# A nanobody against bacterial acylphosphatase

A tryptophan on a helix of bacterial acylphosphatase sits at the centre of this binding site. Around it lie several arginines, a glycine-rich loop and a hydrophobic patch at the end of the chain. The binder is a nanobody, numbered sequentially along its chain rather than by an antibody scheme. All structures and binding effects here, however plausible, are computed predictions and have not been measured.

Target sequence: MNAGVKIVVTGVVTGVGFRWFVMRTAEKLGVTGKVRNRFNGSVEIEAEGKRNALEALVGEVRIGPRMASIRGVNVEWVPYEGKFKNFDVAF

Starting nanobody: QVQLQESGGGLVQAGGSLRLSCVASGRTDGLGYNVWFRQAPGKERKFVAAIDDRGSFYAESVKGRFTISRDNAKNTVHLQMNSLKPEDTAVYYCHSDDFLRRREYWGKGTQVTVSS

Backbone model:
């Protein structure tokens, strides 16, 4: 079953390879979407794909790359819209 | 501080090749990821390729045509671009995360123009 998810990660999460960690994970799991650094220092992820792949993505995001210090992960499940062709970095 | 400087851009015919280089200087001891982005006129900046100690990763649009590599002795990252297409026309930017200082750095960019 296809789903969508919005994830916001807070903490020391920019400048630590977080976006690249997410990009690599998303490719492995076969999900589409985008990831961006926000000006307030958080990382925002929007992804679509199979529900179980998205759950795995959320699990990996809660771990993060070694250099990150994660304070919080907010997860919002949303309807699948089919709006992404690949997984990319947004600005 | 870290400075990133790209080189190797230019004008090339479709089907041709270019090799971009990005040289890092300054306090480079914290750099963990090396990344190429590109920005076509009027478009948002897009991911192209990245490399770290675990390997390389590519945007779908360039897989099989582009190869990222790193020469740690020279603090240099390369992007070998083969089978170039007009849609590869863009300014290519080098980018890196500094894990020790929790900072990101960008080069000034190098223009790649692919004519048909």
């Amino acid at each position: 079953m296809n789903a969508g998810v919005k994830i916001v990660v807070t903490g020391v999460v920019t400048g630590v390879g977080f976006r690249w960690f997410v990009m690599r994970t998303a490719e492995k799991l076969g999900v589409t979407g985008k990831v961006r650094n926000r000006f307030n220092g958080s990382v925002e992820i929007e992804a679509e794909g199979k529900r179980n792949a998205l759950e795995a993505l959320v699990g990996e995001v809660r771990i993060g790359p070694r250099m990150a210090s994660i304070r919080g992960v907010n997860v919002e499940w949303v309807p699948y819209e089919g709006k992404f062709k690949n997984f990319d970095v947004a600005f | 501080q870290v400075q990133l400087q790209e080189s190797g851009g230019g004008l090339v015919q479709a089907g041709g090749s270019l090799r971009l280089s990005c040289v890092a200087s300054g306090r480079t001891d914290g750099l963990g990821y090396n990344v190429w982005f590109r920005q076509a006129p009027g478009k948002e900046r897009k991911f192209v390729a990245a490399i770290d100690d675990r390997g390389s990763f590519y945007a779908e649009s360039v897989k099989g045509r582009f190869t990222i590599s790193r020469d740690n002795a020279k603090n240099t990252v390369h992007l070998q671009m083969n089978s170039l297409k007009p849609e590869d026309t863009a300014v290519y930017y080098c980018h890196s995360d500094d894990f020790l200082r929790r900072r990101e750095y960008w080069g000034k960019g190098t223009q790649v123009t692919v004519s048909s």

The tryptophan is the target's W20, approached by all three CDRs and by the binder's framework. Every edit is made in the binder, and each design is compared with the reference, the best design up to that point.

## CDR1 and CDR3 around the tryptophan

We begin with Y33→R/R102→K. In CDR1, Y33 lies against the target's G17 and W20, while R102 in CDR3 rests on the target's V12 and V16. Predicted binding falls sharply. No reliable bound arrangement emerges, so there are no new contacts to read, and this pair alone cannot tell us which edit is responsible.

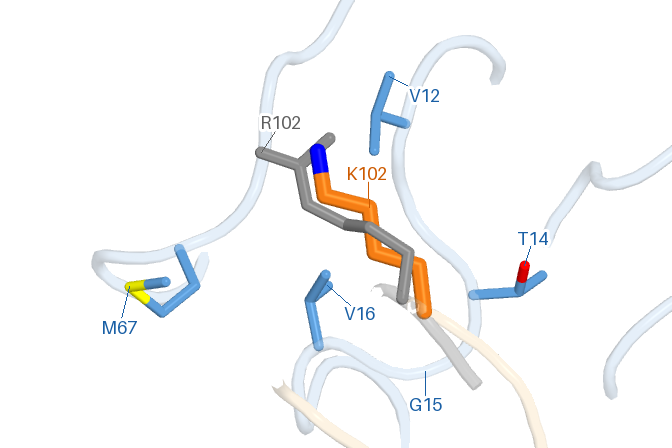
R102→K near the target's V12, T14, G15, V16 and M67, with the old side chain gray, the new one orange and target residues blue. Each close-up shows one of several predicted models, with close polar atoms joined by dashes; some don't hold up in repeat predictions, and the text doesn't count them.

Y33→R on its own replaces the same ring against the target's G17 and W20. This binder is predicted to stick far worse than the reference. Again its placement is uncertain, so the arginine suffices to explain the previous result. A long, positive side chain probably fits poorly beside the tryptophan, on a surface already rich in arginine.

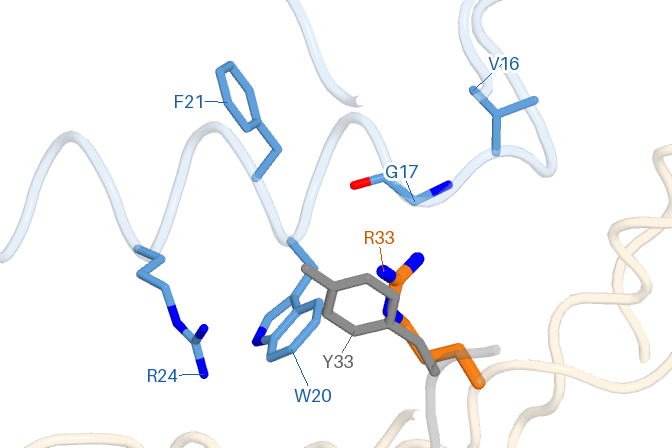
Y33→R with the target's G17, W20, F21 and R24.

D97→L changes a CDR3 aspartate that touches the target's G15, hydrogen bonds to the G17 backbone and to W20, and forms a salt bridge with R19. Modelling places it below the reference. Leucine keeps only a nonpolar contact with W20, and the binder's H95 and E104 lose hydrogen bonds to the target's R19 and N37. The aspartate appears to anchor a polar network that a hydrocarbon cannot join.

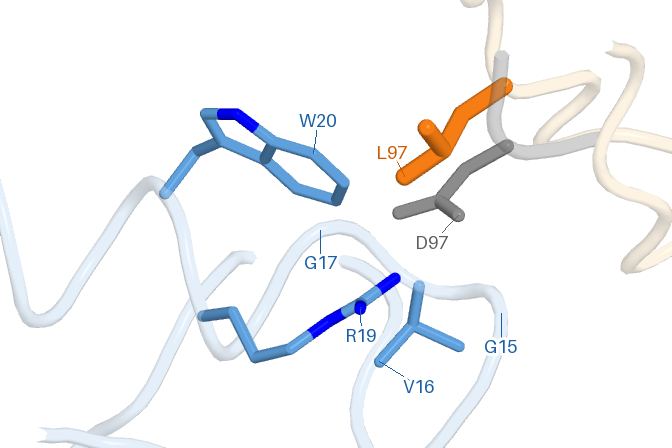
D97→L with the target's G15, G17, R19 and W20.

Y33→S puts a small hydroxyl side chain where the ring meets the target's G17 and W20. In the prediction, this variant binds more strongly than the reference. Serine hydrogen bonds to W20, although a few contacts elsewhere lapse, including that of the binder's H95 with the target's R19. A short polar group seems to suit this spot better than either bulky residue. Y33→S is carried forward.

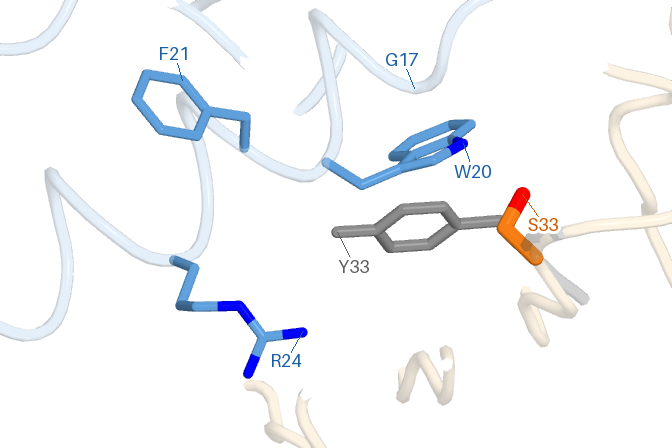
Y33→S with the target's G17, W20, F21 and R24.

## CDR2 and the target's arginines

G55→D adds an acid to CDR2, where glycine only grazes the target's R24. Computed binding drops steeply. The aspartate does form a salt bridge with R24, so the contacts do not explain the loss. Glycine can adopt backbone angles that strain other residues, and this turn may depend on that freedom.

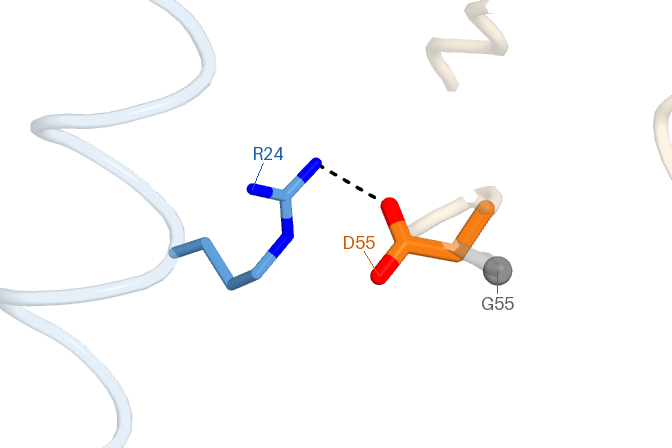
G55→D beside the target's R24.

D52→W replaces a CDR2 aspartate that has a salt bridge with the target's R24. The resulting binder is expected to hold less well than the reference. The new ring lies against the target's W20 and R24, while the binder's F57 leaves W20 and picks up E27. Added nonpolar surface apparently fails to repay the lost charge pair and the displaced neighbour.

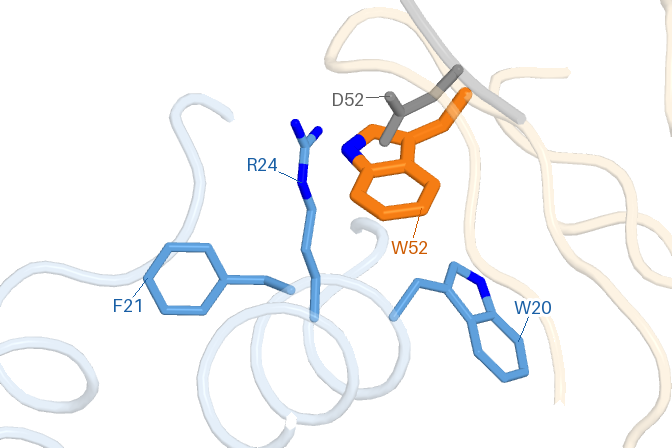
D52→W with the target's W20, F21 and R24.

Next door, D53→T removes a salt bridge with the target's R66. The calculation ranks this design below the reference. Threonine finds no lasting partner on the target. As at position 52, an acid facing an arginine seems worth keeping.

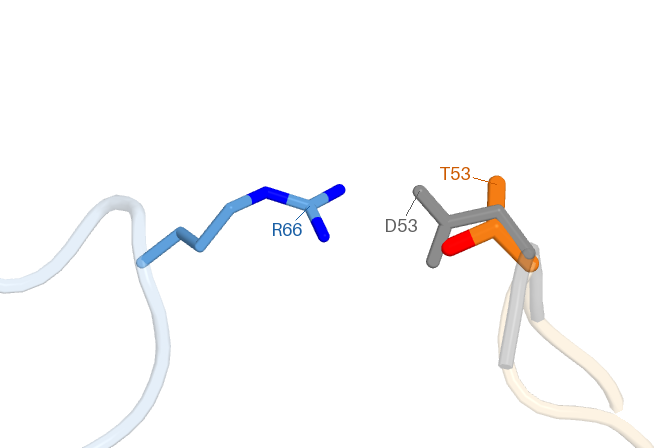
D53→T near the target's R66.

G55→N/F57→N changes both the glycine skirting the target's R24 and a CDR2 phenylalanine spread across W20, M23 and R24. The variant appears in the model to bind far less strongly than the reference. Both asparagines touch only R24. Losing the aromatic cover and losing the glycine are both plausible costs, and this design cannot separate them.

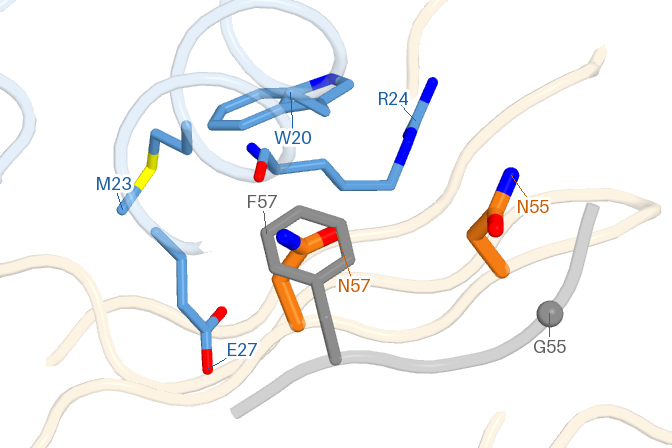
G55→N/F57→N with the target's W20, M23, R24 and E27.

## The flanks of the site

S56→D/R102→A edits both flanks: S56 in CDR2 brushes the target's R24, and R102 in CDR3 leans on V12 and V16. Predicted binding goes up. D56 still only brushes R24, and A102 lightly meets the target loop at V12 and T14 to V16. The binder's framework F47 gains contact with the target's W20 and V89 but loses a backbone hydrogen bond to D88. Both edits make the binder more negative, which may suit this arginine-rich site, though neither can be credited alone. Both enter the reference.

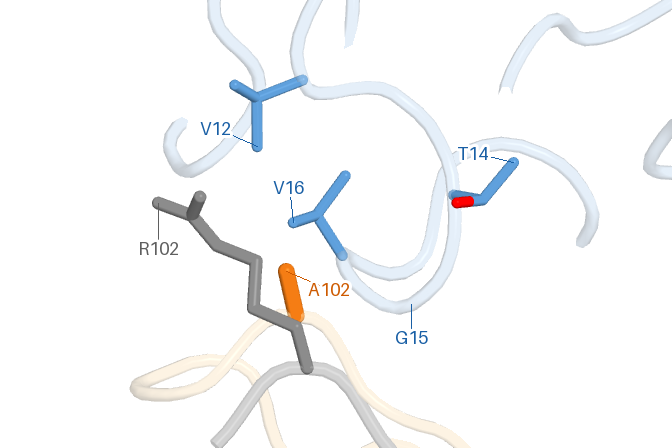
R102→A with the target's V12, T14, G15 and V16.

V35→Y/G55→W enlarges two residues. V35 in CDR1 sits against the target's W20, and the G55 backbone now hydrogen bonds to R24. This binder is predicted to stick much worse than the reference. W55 reaches the target's W20 and R24, but Y35 makes only glancing contact with R19 and W20. The binder's S33 loses its hydrogen bond, and F37 loses touch with the target's W20 and F91. Crowding probably disturbs the centre, with either edit or both to blame.

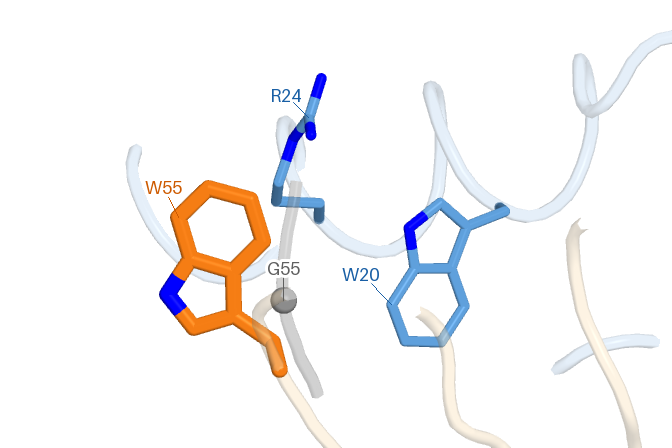
G55→W with the target's W20 and R24.

G55→D now returns on the updated reference, where the glycine has its backbone hydrogen bond to the target's R24. Modelling puts it far below the reference. Aspartate lies along R24 and forms the salt bridge again, but the backbone bond is gone. The same result in two backgrounds suggests that the loop's shape matters more here than an extra charge pair.

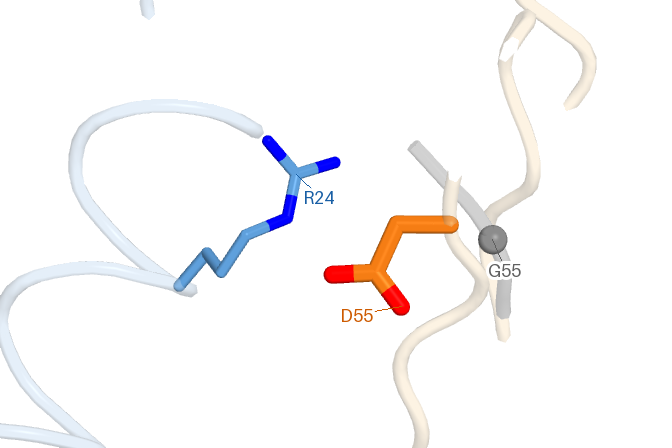
G55→D with the target's R24.

## The glycine-rich loop and the neighbouring helix

E104→L replaces a CDR3 glutamate that forms a salt bridge with the target's R19. The variant is computed to bind more strongly than the reference. Leucine settles against the target's G15, and the binder's A50 reaches W20, while several other contacts slip, including the G55 backbone bond. With the binder's D97 also available to R19, the glutamate may be dispensable, and covering the exposed loop may be worth more. E104→L is kept.

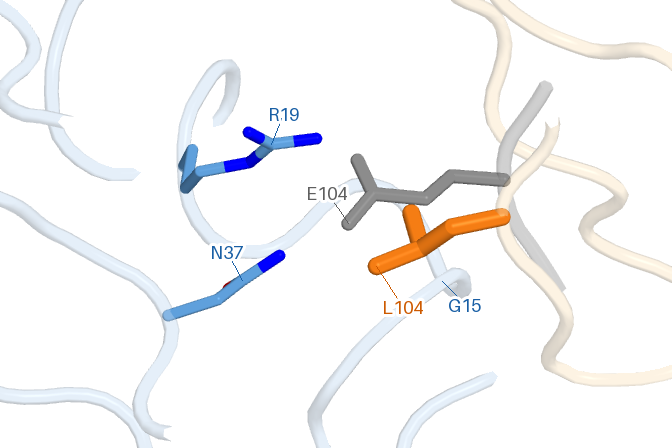
E104→L with the target's G15, R19 and N37.

F99→Y adds a hydroxyl to the CDR3 ring that rests on the target's V16 and G17. Predicted binding stays put. Tyrosine keeps both contacts and gains no hydrogen bond, so the ring presumably does the work. The reference retains F99.

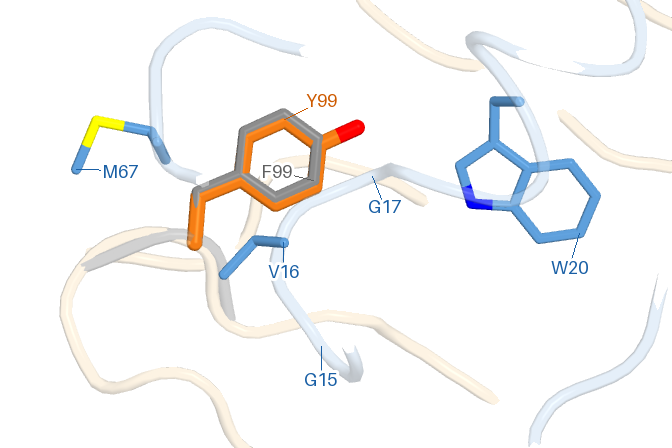
F99→Y with the target's V16, G17, W20 and M67.

F57→R exchanges the CDR2 ring covering the target's W20, M23 and R24 for a positive side chain. This binder is expected to stick worse than the reference. Arginine keeps contact with M23 and R24 and forms a salt bridge with E27, but it misses W20 and brings its charge close to R24. That repulsion and the lost ring probably outweigh the new bridge.

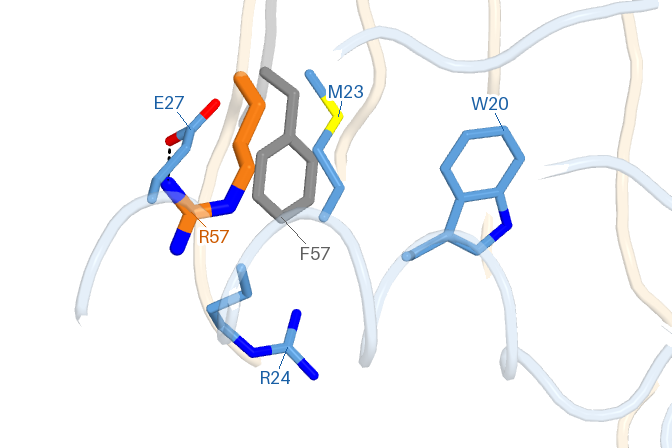
F57→R with the target's W20, M23, R24 and E27.

F57→I/D97→N alters the same ring on the target's W20, M23 and R24, together with the aspartate that engages G15, G17, R19 and W20. The prediction places it far below the reference. I57 holds M23 and R24 but not W20. N97 keeps the G15 contact and the W20 hydrogen bond, yet loses the G17 backbone bond and the R19 salt bridge. Either change could be costly, and the asparagine shows how much of the network may rely on charge rather than shape.

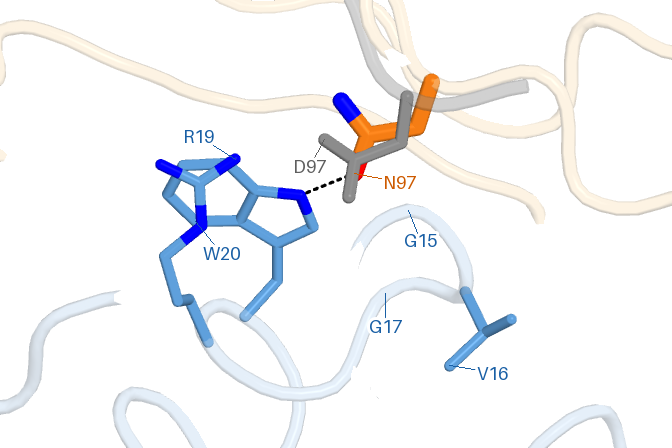
D97→N with the target's G15, G17, R19 and W20.

L104→F puts an aromatic ring where leucine rests on the target's G15. In the model, the variant binds far less strongly than the reference. Phenylalanine only skims the target's G15 and N37, and the binder's A50 comes away from W20, although some framework contacts return. A broad, rigid ring seems unable to settle where the branched side chain does.

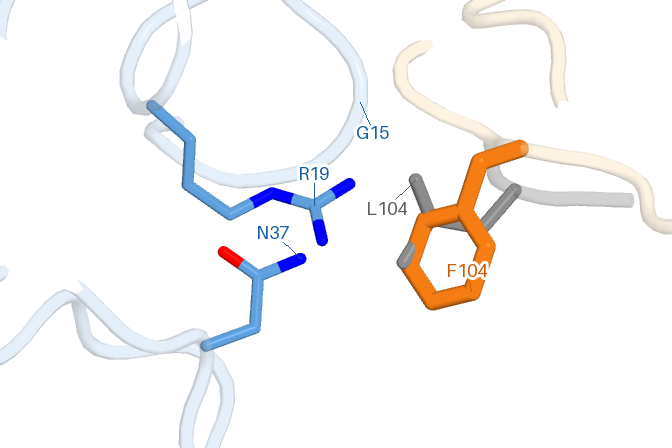
L104→F with the target's G15, R19 and N37.

A50→F/R103→L changes a CDR2 alanine touching the target's W20 and a CDR3 arginine just within reach of G15. Computed binding is about unchanged, and neither edit is kept. F50 contacts the target's W20 and R24, but the binder's F57 loses W20, while L103 stays peripheral. One ring may simply take over from another, though opposing effects of the two edits cannot be excluded.

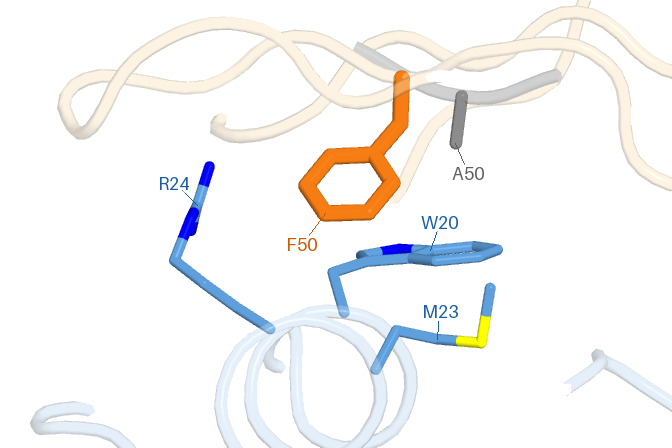
A50→F with the target's W20, M23 and R24.

L104→Y replaces the leucine on the target's G15 with a ring bearing a hydroxyl. The binder is predicted to stick far worse than the reference. Tyrosine makes only faint contact with the target's G15, R19 and N37, and the binder's D97 loses its bond to the G17 backbone. Together with phenylalanine, this suggests that shape limits position 104 and that a polar tip does not compensate.

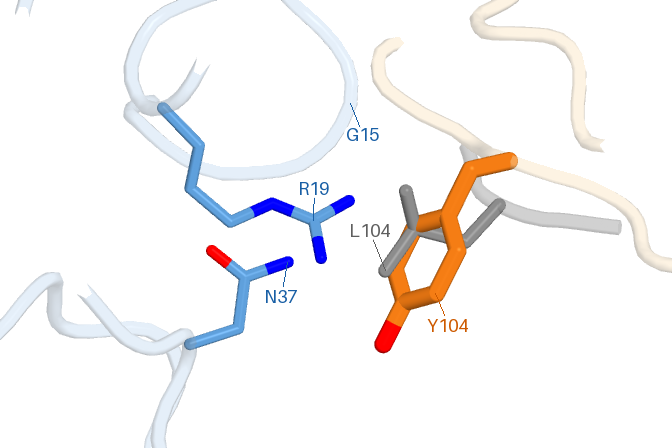
L104→Y with the target's G15, R19 and N37.

S33→T/D97→G adds a methyl to the serine hydrogen bonded to the target's W20 and removes the acid that engages G15, G17, R19 and W20. Modelling ranks it far below the reference. T33 touches W20 without the hydrogen bond, and G97 merely grazes G15. Dismantling the aspartate's network is a likely cause, given D97→L, but threonine may contribute too.

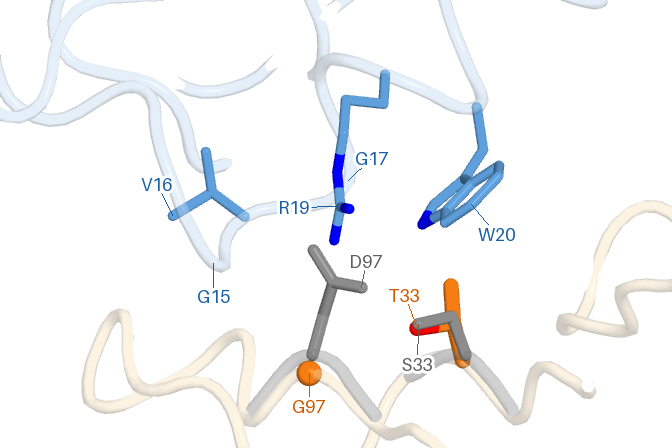
S33→T/D97→G with the target's G15, G17, R19 and W20.

## What the target asks of a binder

The best design overall carries Y33→S/S56→D/R102→A/E104→L. It is predicted to bind far better than the starting nanobody, and its interface is modelled with confidence.

Final nanobody: QVQLQESGGGLVQAGGSLRLSCVASGRTDGLGSNVWFRQAPGKERKFVAAIDDRGDFYAESVKGRFTISRDNAKNTVHLQMNSLKPEDTAVYYCHSDDFLRARLYWGKGTQVTVSS

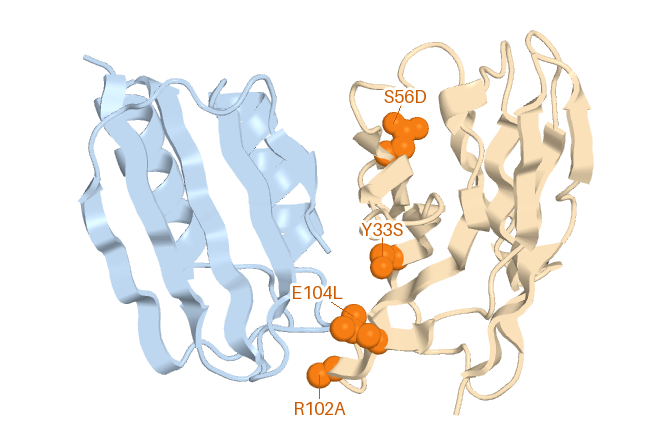
The whole final complex, with the target pale blue, the binder pale orange and side chains that differ from the start as orange spheres.

Around the target's W20, the predictions favor a small hydrogen-bonding serine at binder position 33 and a phenylalanine at 57, with V35, F47 and A50 completing the enclosure. They favor an aspartate at 97, linking the target's G17, R19 and W20, and aspartates at 52 and 53, facing R24 and R66. Over the glycine-rich loop, they favor leucine at 104 and either phenylalanine or tyrosine at 99. The binder's framework residues F37, R45, F47 and W106 cover the target's V89 and F91, but their importance is untested. D56 and A102 are supported only as a pair.

The predictions argue against arginine at 33 or 57, aromatic rings at 104, and loss of the acids at 52, 53 or 97. They also favor leaving glycine at 55, since every design that replaces it is predicted to bind far worse, even when it gains a salt bridge.